Nanobody substitutions against an ArnR1-like winged helix-turn-helix protein

The binder covers a largely helical surface of its target, an ArnR1-like winged helix-turn-helix domain-containing protein. This surface takes in the N-terminus, the end of one helix with its adjoining loop, and the face of a helix near the C-terminus. All structures and binding outcomes here are computed predictions, not measurements.

Target sequence: MLTELDKAVLFTIYKRANKSKKAHFSIEFICKGFPTNQHGFIKRSVEKLRKIGLLYIKPHPSGRSYGLTDEGWELARKLEEKCKTKL

Starting nanobody: QVQLQQSGGGLVQAGGSLRLSCAASGRTLDILRLGWFRQAPGKEREFVGGIRWLSGRTTYADSVRGRFTISRDDAKATVYLQMNSLKPEDTAVYYCATAGSLYGTRGEEDYDIWGQGTQVTVSS

Predicted complex (target, then binder):
């Protein structure tokens, strides 16, 4: 079950990717701009989104990077459309 | 929660066609996969085919490939199983089921929410 935090994290990655389907980000970059006391929740959310297939891992010697899968893009687009329609 | 309501099914002669429906309601954004399974009397439940909820990509068991087609109506949150060229060995109770993960096997244990089942009987 996707929480509101999960949707916010997915949408944050989507916006930072700025239409680049090859974009990927470290967990530190994903957490940037959130209060430090929330980083644990964000990290768990990122791993949850990966485990269900909305994010993929690109291995890196200095750590993991995360990008959106096709399904991650589609869900983020649907979330964006709902926001525009209701605004 | 997600809820699944099945419809369709019935008795048909060999060579005939049927379309099964699986209508989803509730938290449908939590659905990432929908699978069709069937269980004949005295046999284990087996995977028939599946669809990725968001992208629409489909997969099929070898025994039904080319005869069965899965499609989706986004407006109704409904997935269909079109069964053509039916054979007596297709006789079974058919189930739809959903999963909140794209990763997993074709096993029934990978699916969380199940429809109620519908009987399909193919006579010779």
């Amino acid at each position: 079950m996707l929480t509101e935090l999960d949707k916010a994290v997915l949408f944050t990655i989507y916006k930072r990717a700025n239409k680049s389907k090859k974009a990927h980000f470290s967990i530190e970059f994903i957490c940037k701009g959130f209060p430090t006391n929330q980083h644990g929740f964000i990290k768990r959310s990122v791993e949850k989104l990966r485990k269900i297939g909305l994010l993929y891992i690109k291995p890196h010697p200095s750590g993991r990077s995360y990008g959106l899968t096709d399904e991650g893009w589609e869900l983020a687009r649907k979330l964006e459309e709902k926001c525009k329609t209701k605004l | 929660q997600v809820q699944l309501q099945q419809s369709g099914g019935g008795l048909v002669q060999a060579g005939g066609s049927l379309r099964l429906s699986c209508a989803a309601s509730g938290r449908t954004l939590d659905i990432l996969r929908l699978g069709w399974f069937r269980q004949a009397p005295g046999k284990e439940r087996e995977f028939v085919g599946g669809i990725r909820w968001l992208s629409g990509r489909t997969t099929y068991a070898d025994s039904v490939r080319g005869r069965f087609t899965i499609s989706r109506d986004d407006a109704k949150a409904t997935v269909y199983l079109q069964m053509n060229s039916l054979k007596p060995e297709d006789t079974a109770v058919y189930y739809c089921a959903t999963a909140g993960s794209l990763y997993g096997t074709r096993g029934e244990e990978d699916y969380d929410i199940w429809g109620q089942g519908t009987q399909v009987t193919v006579s010779s």

Residues are numbered sequentially along each chain, without an antibody numbering scheme. Both chains have an L54, one of several numbers that appear on both sides of the interface. Every substitution is in the binder, and each round is compared with the parent sequence, meaning the best design up to that point.

Round 1. The substitution is S to V at position 55, in CDR2, and predicted affinity goes up sharply. The serine hydrogen-bonds to target E71. Valine gives up that bond but rests against both D70 and E71, while binder L54 gains contact with target E74. A compact nonpolar group probably suits this spot because it covers the carbon portions of the acidic residues. V55 enters the parent sequence.

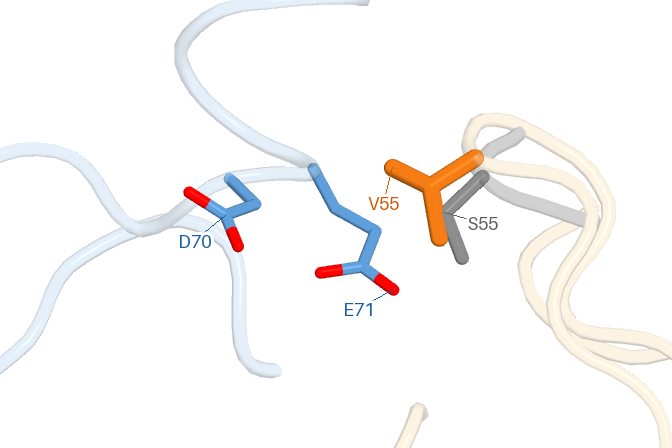
S to V at position 55 beside target D70 and E71, with the old side chain gray, the new one orange and target residues blue. Only one of the repeated predictions is pictured each time, with dashes for its possible hydrogen bonds; some don't hold up in repeat predictions, and the text doesn't count them.

Round 2. Provided L to S at position 54 is present, the binder's hold is predicted to loosen greatly. This CDR2 leucine lies across target E71, E74, L75 and K78, whereas serine only grazes E74 and K78. The pose shifts, and binder L32 loses contact with target L54. Serine seems too small and polar to cover this helix face, so the leucine stays.

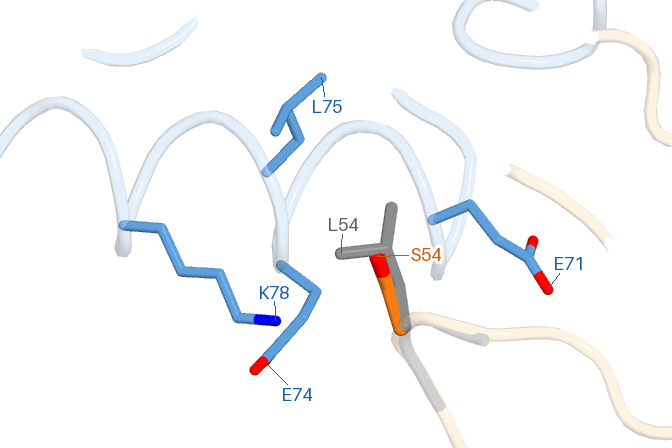
L to S at position 54, with target E71, E74, L75 and K78.

Round 3. When L to V at position 32 is introduced into the parent sequence, modelled binding is greatly weakened. In CDR1, L32 meets a hydrophobic pair on the target, I52 and L54. The variant cannot be placed reliably, so its contacts are unknown. Valine is shorter and branches nearer the backbone, and may fail to reach the pair.

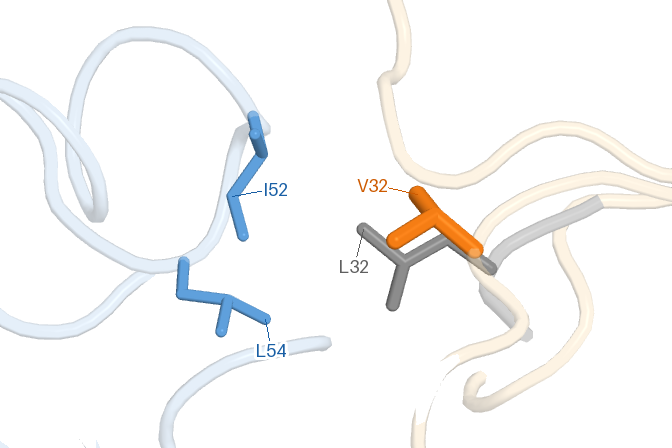
L to V at position 32, with target I52 and L54.

Round 4. Three substitutions come together: L to G at position 32, L to A at position 102 and Y to F at position 103. Predicted affinity goes down sharply. G32 has no lasting target contact. In CDR3, A102 keeps the leucine's backbone hydrogen bond to target I52, while F103 touches G53 and T69 instead of K51, I52 and G53. In the shifted pose, binder I31 reaches target L54 and binder S101 bonds to the K51 backbone, but binder R27 and D30 lose their bonds to target L2. Removing L32 is a plausible cause, though it is not isolated.

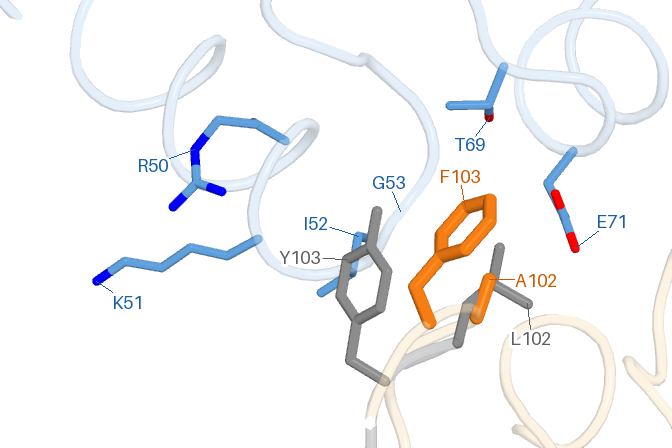
Y to F at position 103 and L to A at position 102, with target R50, K51, I52, G53, T69 and E71.

Round 5. With L to P at position 32, the binder's hold is expected to loosen greatly. No dependable complex emerges. Proline lacks leucine's reach toward target I52 and L54 and also constrains the backbone, and either could disturb how CDR1 sits. The parent sequence keeps L32.

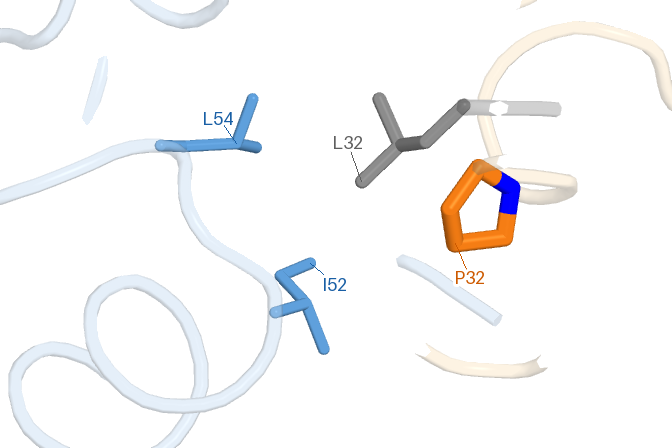
L to P at position 32, with target I52 and L54.

Round 6. When R to L at position 27, L to N at position 102 and Y to L at position 103 are introduced, predicted binding is much weaker. In the parent sequence, R27 in CDR1 lies against target M1 and hydrogen-bonds to the L2 backbone, despite the like charge of K7 nearby. Leucine has no side-chain donor, and the other substitutions alter the CDR3 residues facing target I52 and G53. The variant's placement is too uncertain to show which change matters.

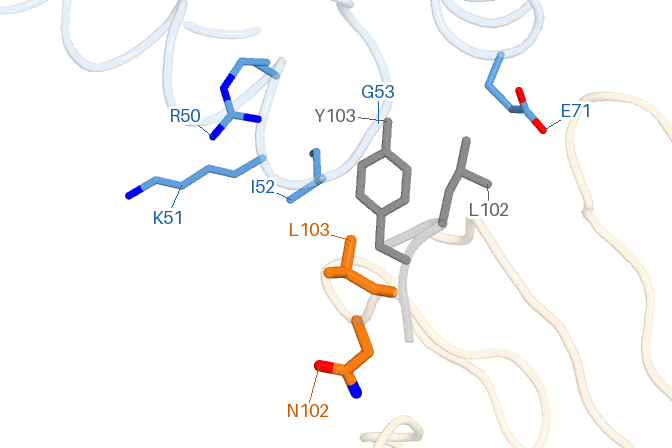
Y to L at position 103 and L to N at position 102, overlaid on the parent's pose, with target R50, K51, I52, G53 and E71.

Round 7. The substitutions are R to I at position 52, G to D at position 100 and L to F at position 102, and predicted affinity falls steeply. Isoleucine cannot make the salt bridge that R52 in CDR2 forms with target E71. D100 adds a charge near hydrophobic target I52, and F102 adds bulk at the site of the backbone bond. Any of these could contribute, and there is no trustworthy pose to help separate them.

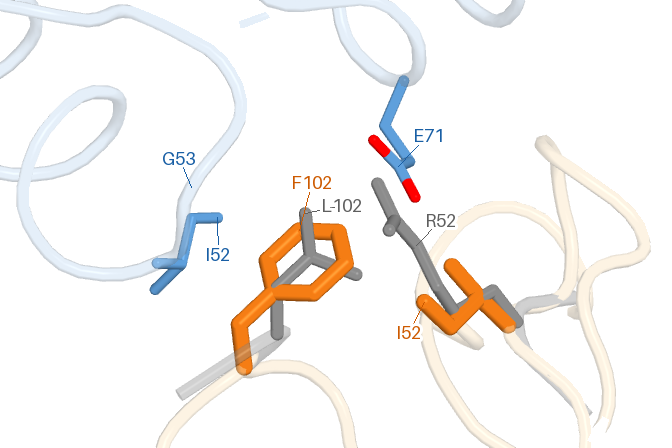
L to F at position 102 and R to I at position 52, overlaid on the parent's pose, with target I52, G53 and E71.

Round 8. Provided T to I at position 28, V to R at position 55 and Y to Q at position 103 are present, the modelled hold loosens. Position 28 makes no consistent target contact with either residue. R55 keeps the valine's contacts and adds a salt bridge to target D70, while Q103 only skims R50 through G53, where tyrosine makes fuller contact. The new salt bridge is not enough to carry the combination, and the parent sequence stands.

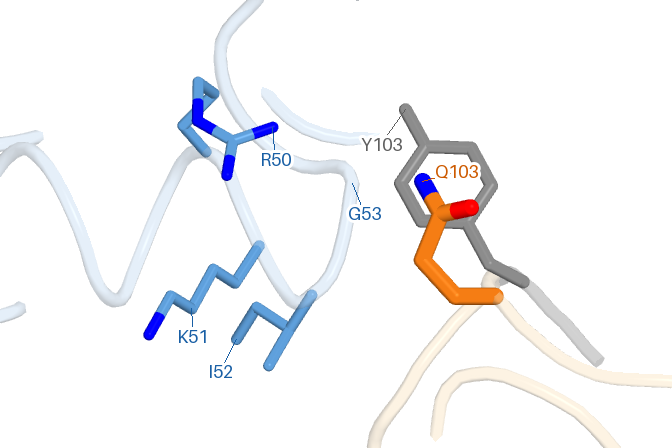
Y to Q at position 103, with target R50, K51, I52 and G53.

Round 9. When D to S at position 30 is introduced, computed binding is weakened. In CDR1, D30 sits against target M1 and hydrogen-bonds to the L2 backbone, whereas serine hardly reaches either residue. The longer, charged aspartate is probably a better partner for the start of the target chain, and it is retained.

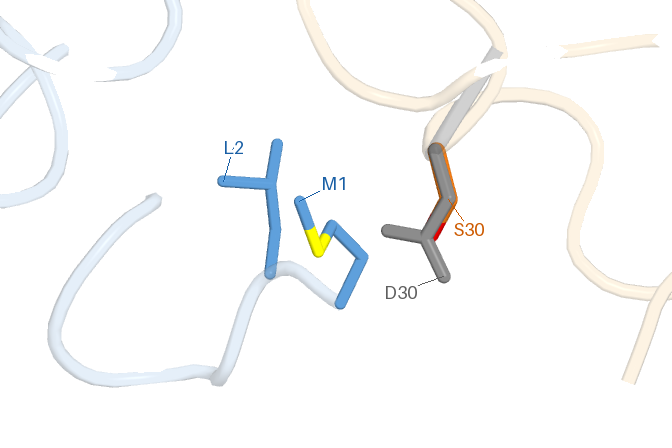
D to S at position 30, with target M1 and L2.

Round 10. Predicted affinity for the variant with Y to Q at position 103 alone stays about the same. Tyrosine contacts target K51, I52 and G53, while glutamine concentrates on K51 and hydrogen-bonds to its backbone. The bond may offset the lost ring contacts. The parent sequence is unchanged, and the decline in round 8 now seems more likely to involve position 28 or 55.

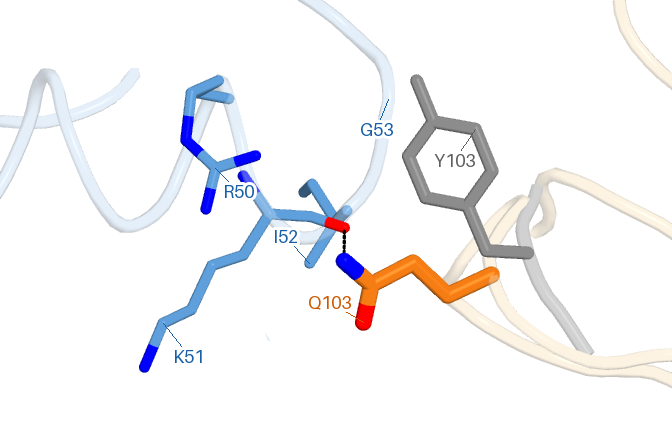
Y to Q at position 103, with target R50, K51, I52 and G53.

Round 11. With R to M at position 33, Y to Q at position 103 and G to R at position 107, the binder's hold is predicted to tighten. Neither position 33 in CDR1 nor position 107 in CDR3 has a stable target contact, before or after. Q103 only brushes target K51 and I52, binder D30 loses its bond to target L2, and binder L102 loses contact with G53. The contacts do not explain the gain. Since Q103 alone changes little, an indirect effect of the other substitutions on the loops is possible. All three enter the parent sequence.

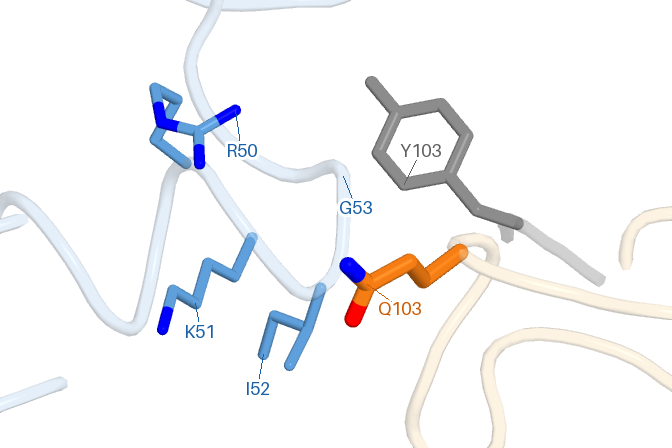
Y to Q at position 103, with target R50, K51, I52 and G53.

Round 12. When L to D at position 54 is introduced, predicted binding is greatly weakened. The model finds no convincing placement for the variant. Aspartate removes the nonpolar cover over target L75 and would put a negative charge near E71 and E74. As with serine, a short polar side chain appears to fit this face poorly.

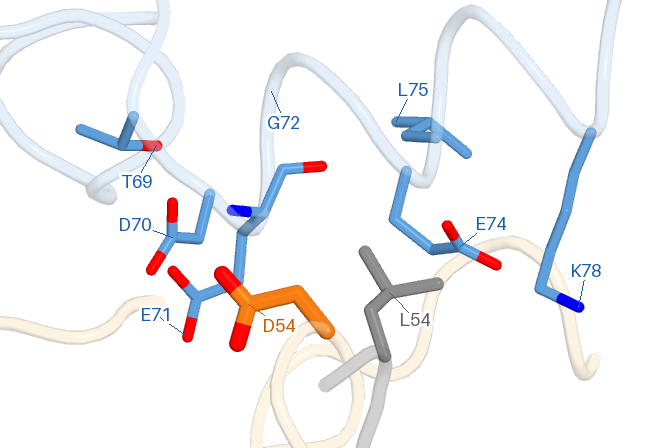
L to D at position 54, overlaid on the parent's pose, with target T69, D70, E71, G72, E74, L75 and K78.

Round 13. The substitutions are L to Y at position 29, L to I at position 32 and S to G at position 101, and predicted affinity drops steeply. Close contact fades to a light touch at all three sites: binder position 29 with target L75 and K78, position 32 with I52 and L54, and position 101 with I52. Binder D30 regains its bond to target L2, but the variant is not kept. Shape seems to matter as well as hydrophobicity, although no single substitution can be blamed.

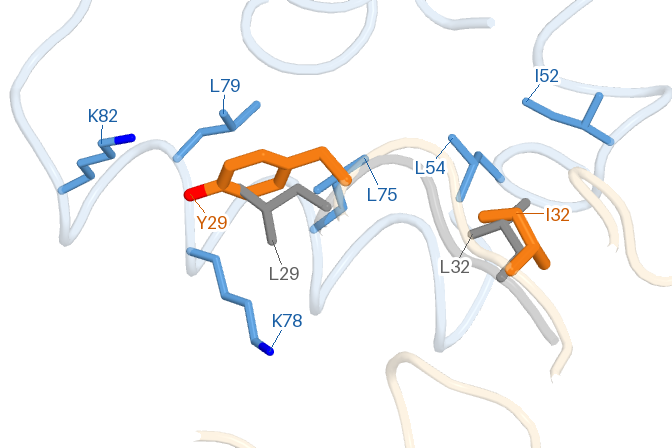
L to Y at position 29 and L to I at position 32, with target I52, L54, L75, K78, L79 and K82.

Round 14. Provided V to K at position 55 is present, the hold is expected to loosen. Lysine keeps contact with target D70 and E71 and extends to E74, but forms no salt bridge. Meanwhile, binder R57 loses the bridge it makes to D70 in the parent sequence. A second long, positive side chain may crowd or repel R57, so V55 stays.

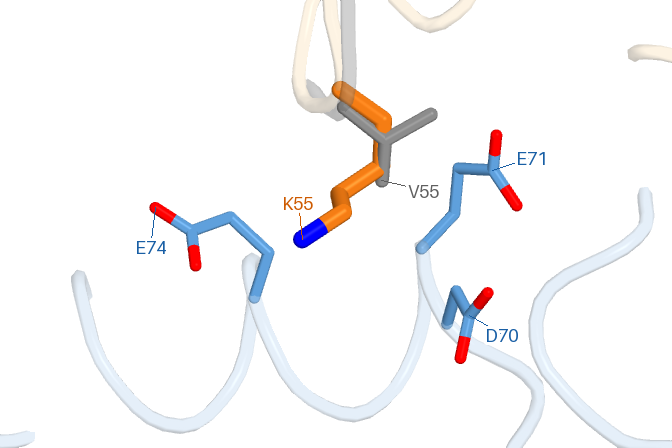
V to K at position 55, with target D70, E71 and E74.

Round 15. When L to Y at position 54 is introduced, modelled binding is left essentially unchanged. Tyrosine covers the same target residues as leucine: E71, E74, L75 and K78. Set beside the serine and aspartate results, this suggests that the position needs a sizeable nonpolar surface, which a ring can also supply. The parent sequence keeps leucine.

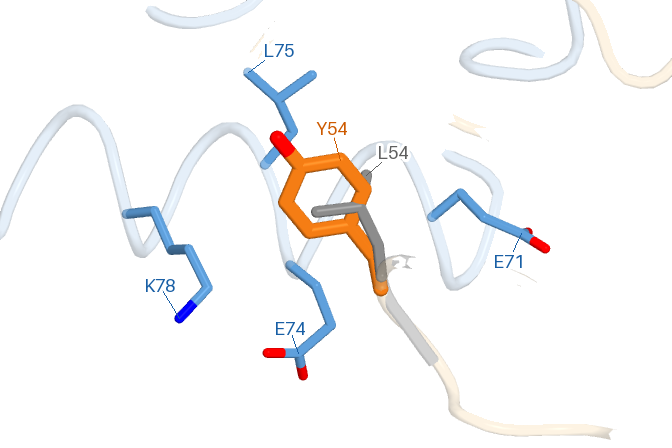
L to Y at position 54, with target E71, E74, L75 and K78.

Round 16. Predicted affinity for the variant with R to S at position 52 goes down sharply. Serine scarcely reaches target E71, so the salt bridge from this position disappears. Binder R57 pairs with E71 instead and CDR3 gains some contact, but binder L29 loses contact with target L75, and binder L54 with E71. R52 probably both pairs with the charge and helps seat these leucines, and it is kept.

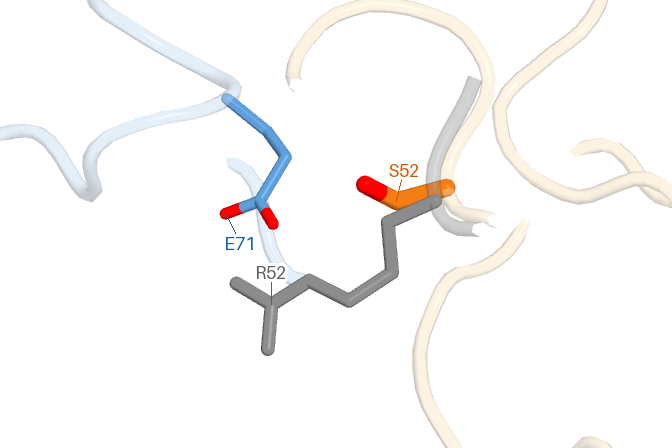
R to S at position 52, with target E71.

Round 17. With V to R at position 55 alone, the binder's hold is predicted to loosen greatly. Arginine touches target D70, E71 and E74, and binder R52 gains closer contact with E71, but the bridge from binder R57 to D70 is lost. Unlike in round 8, R55 forms no bridge of its own. As with lysine, added positive charge seems to disrupt an existing pairing.

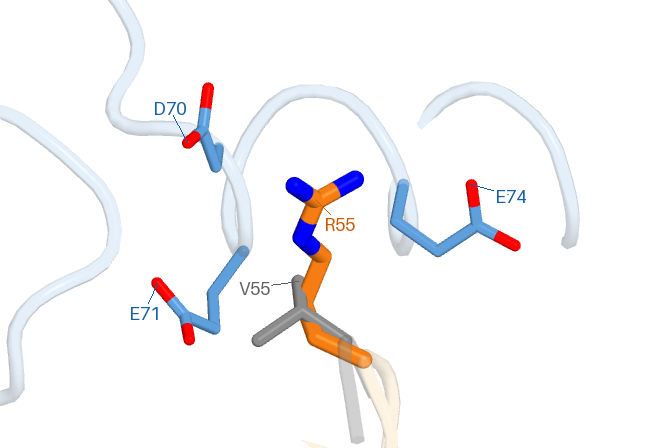
V to R at position 55, with target D70, E71 and E74.

The best design overall comes from round 11 and is predicted to bind far better than the start, with a confidently modelled interface. It carries S to V at position 55, R to M at position 33, Y to Q at position 103 and G to R at position 107.

Final nanobody: QVQLQQSGGGLVQAGGSLRLSCAASGRTLDILMLGWFRQAPGKEREFVGGIRWLVGRTTYADSVRGRFTISRDDAKATVYLQMNSLKPEDTAVYYCATAGSLQGTRREEDYDIWGQGTQVTVSS

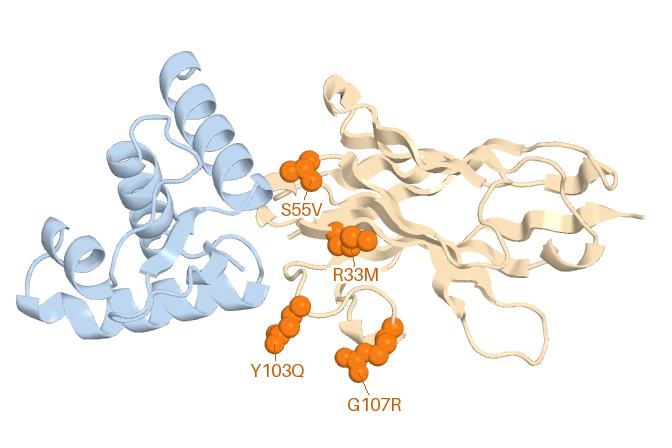
The whole final complex, with the target pale blue, the binder pale orange and side chains that differ from the start as orange spheres.

Along the target helix from D70 to K78, the predictions favor a mix of charge pairing and nonpolar cover. Binder R52 pairs with target E71, and binder R57 with D70. Position 55 does best with compact valine, and position 54 with leucine or tyrosine. Binder L29 extends the cover over target L75 and K78, though it is never varied alone.

At target I52 and L54, the predictions favor leucine at binder position 32, with S101 and the backbone of L102 also meeting I52. At the target's N-terminus they favor D30, alongside R27, whose own contribution is not isolated. Position 103 accepts tyrosine or glutamine. M33 and R107 accompany a predicted gain without being part of the interface.

The predictions argue against short polar residues at position 54, replacing L32 or R52, shortening D30 to serine, and lysine or arginine at position 55, however inviting the acidic surface there looks.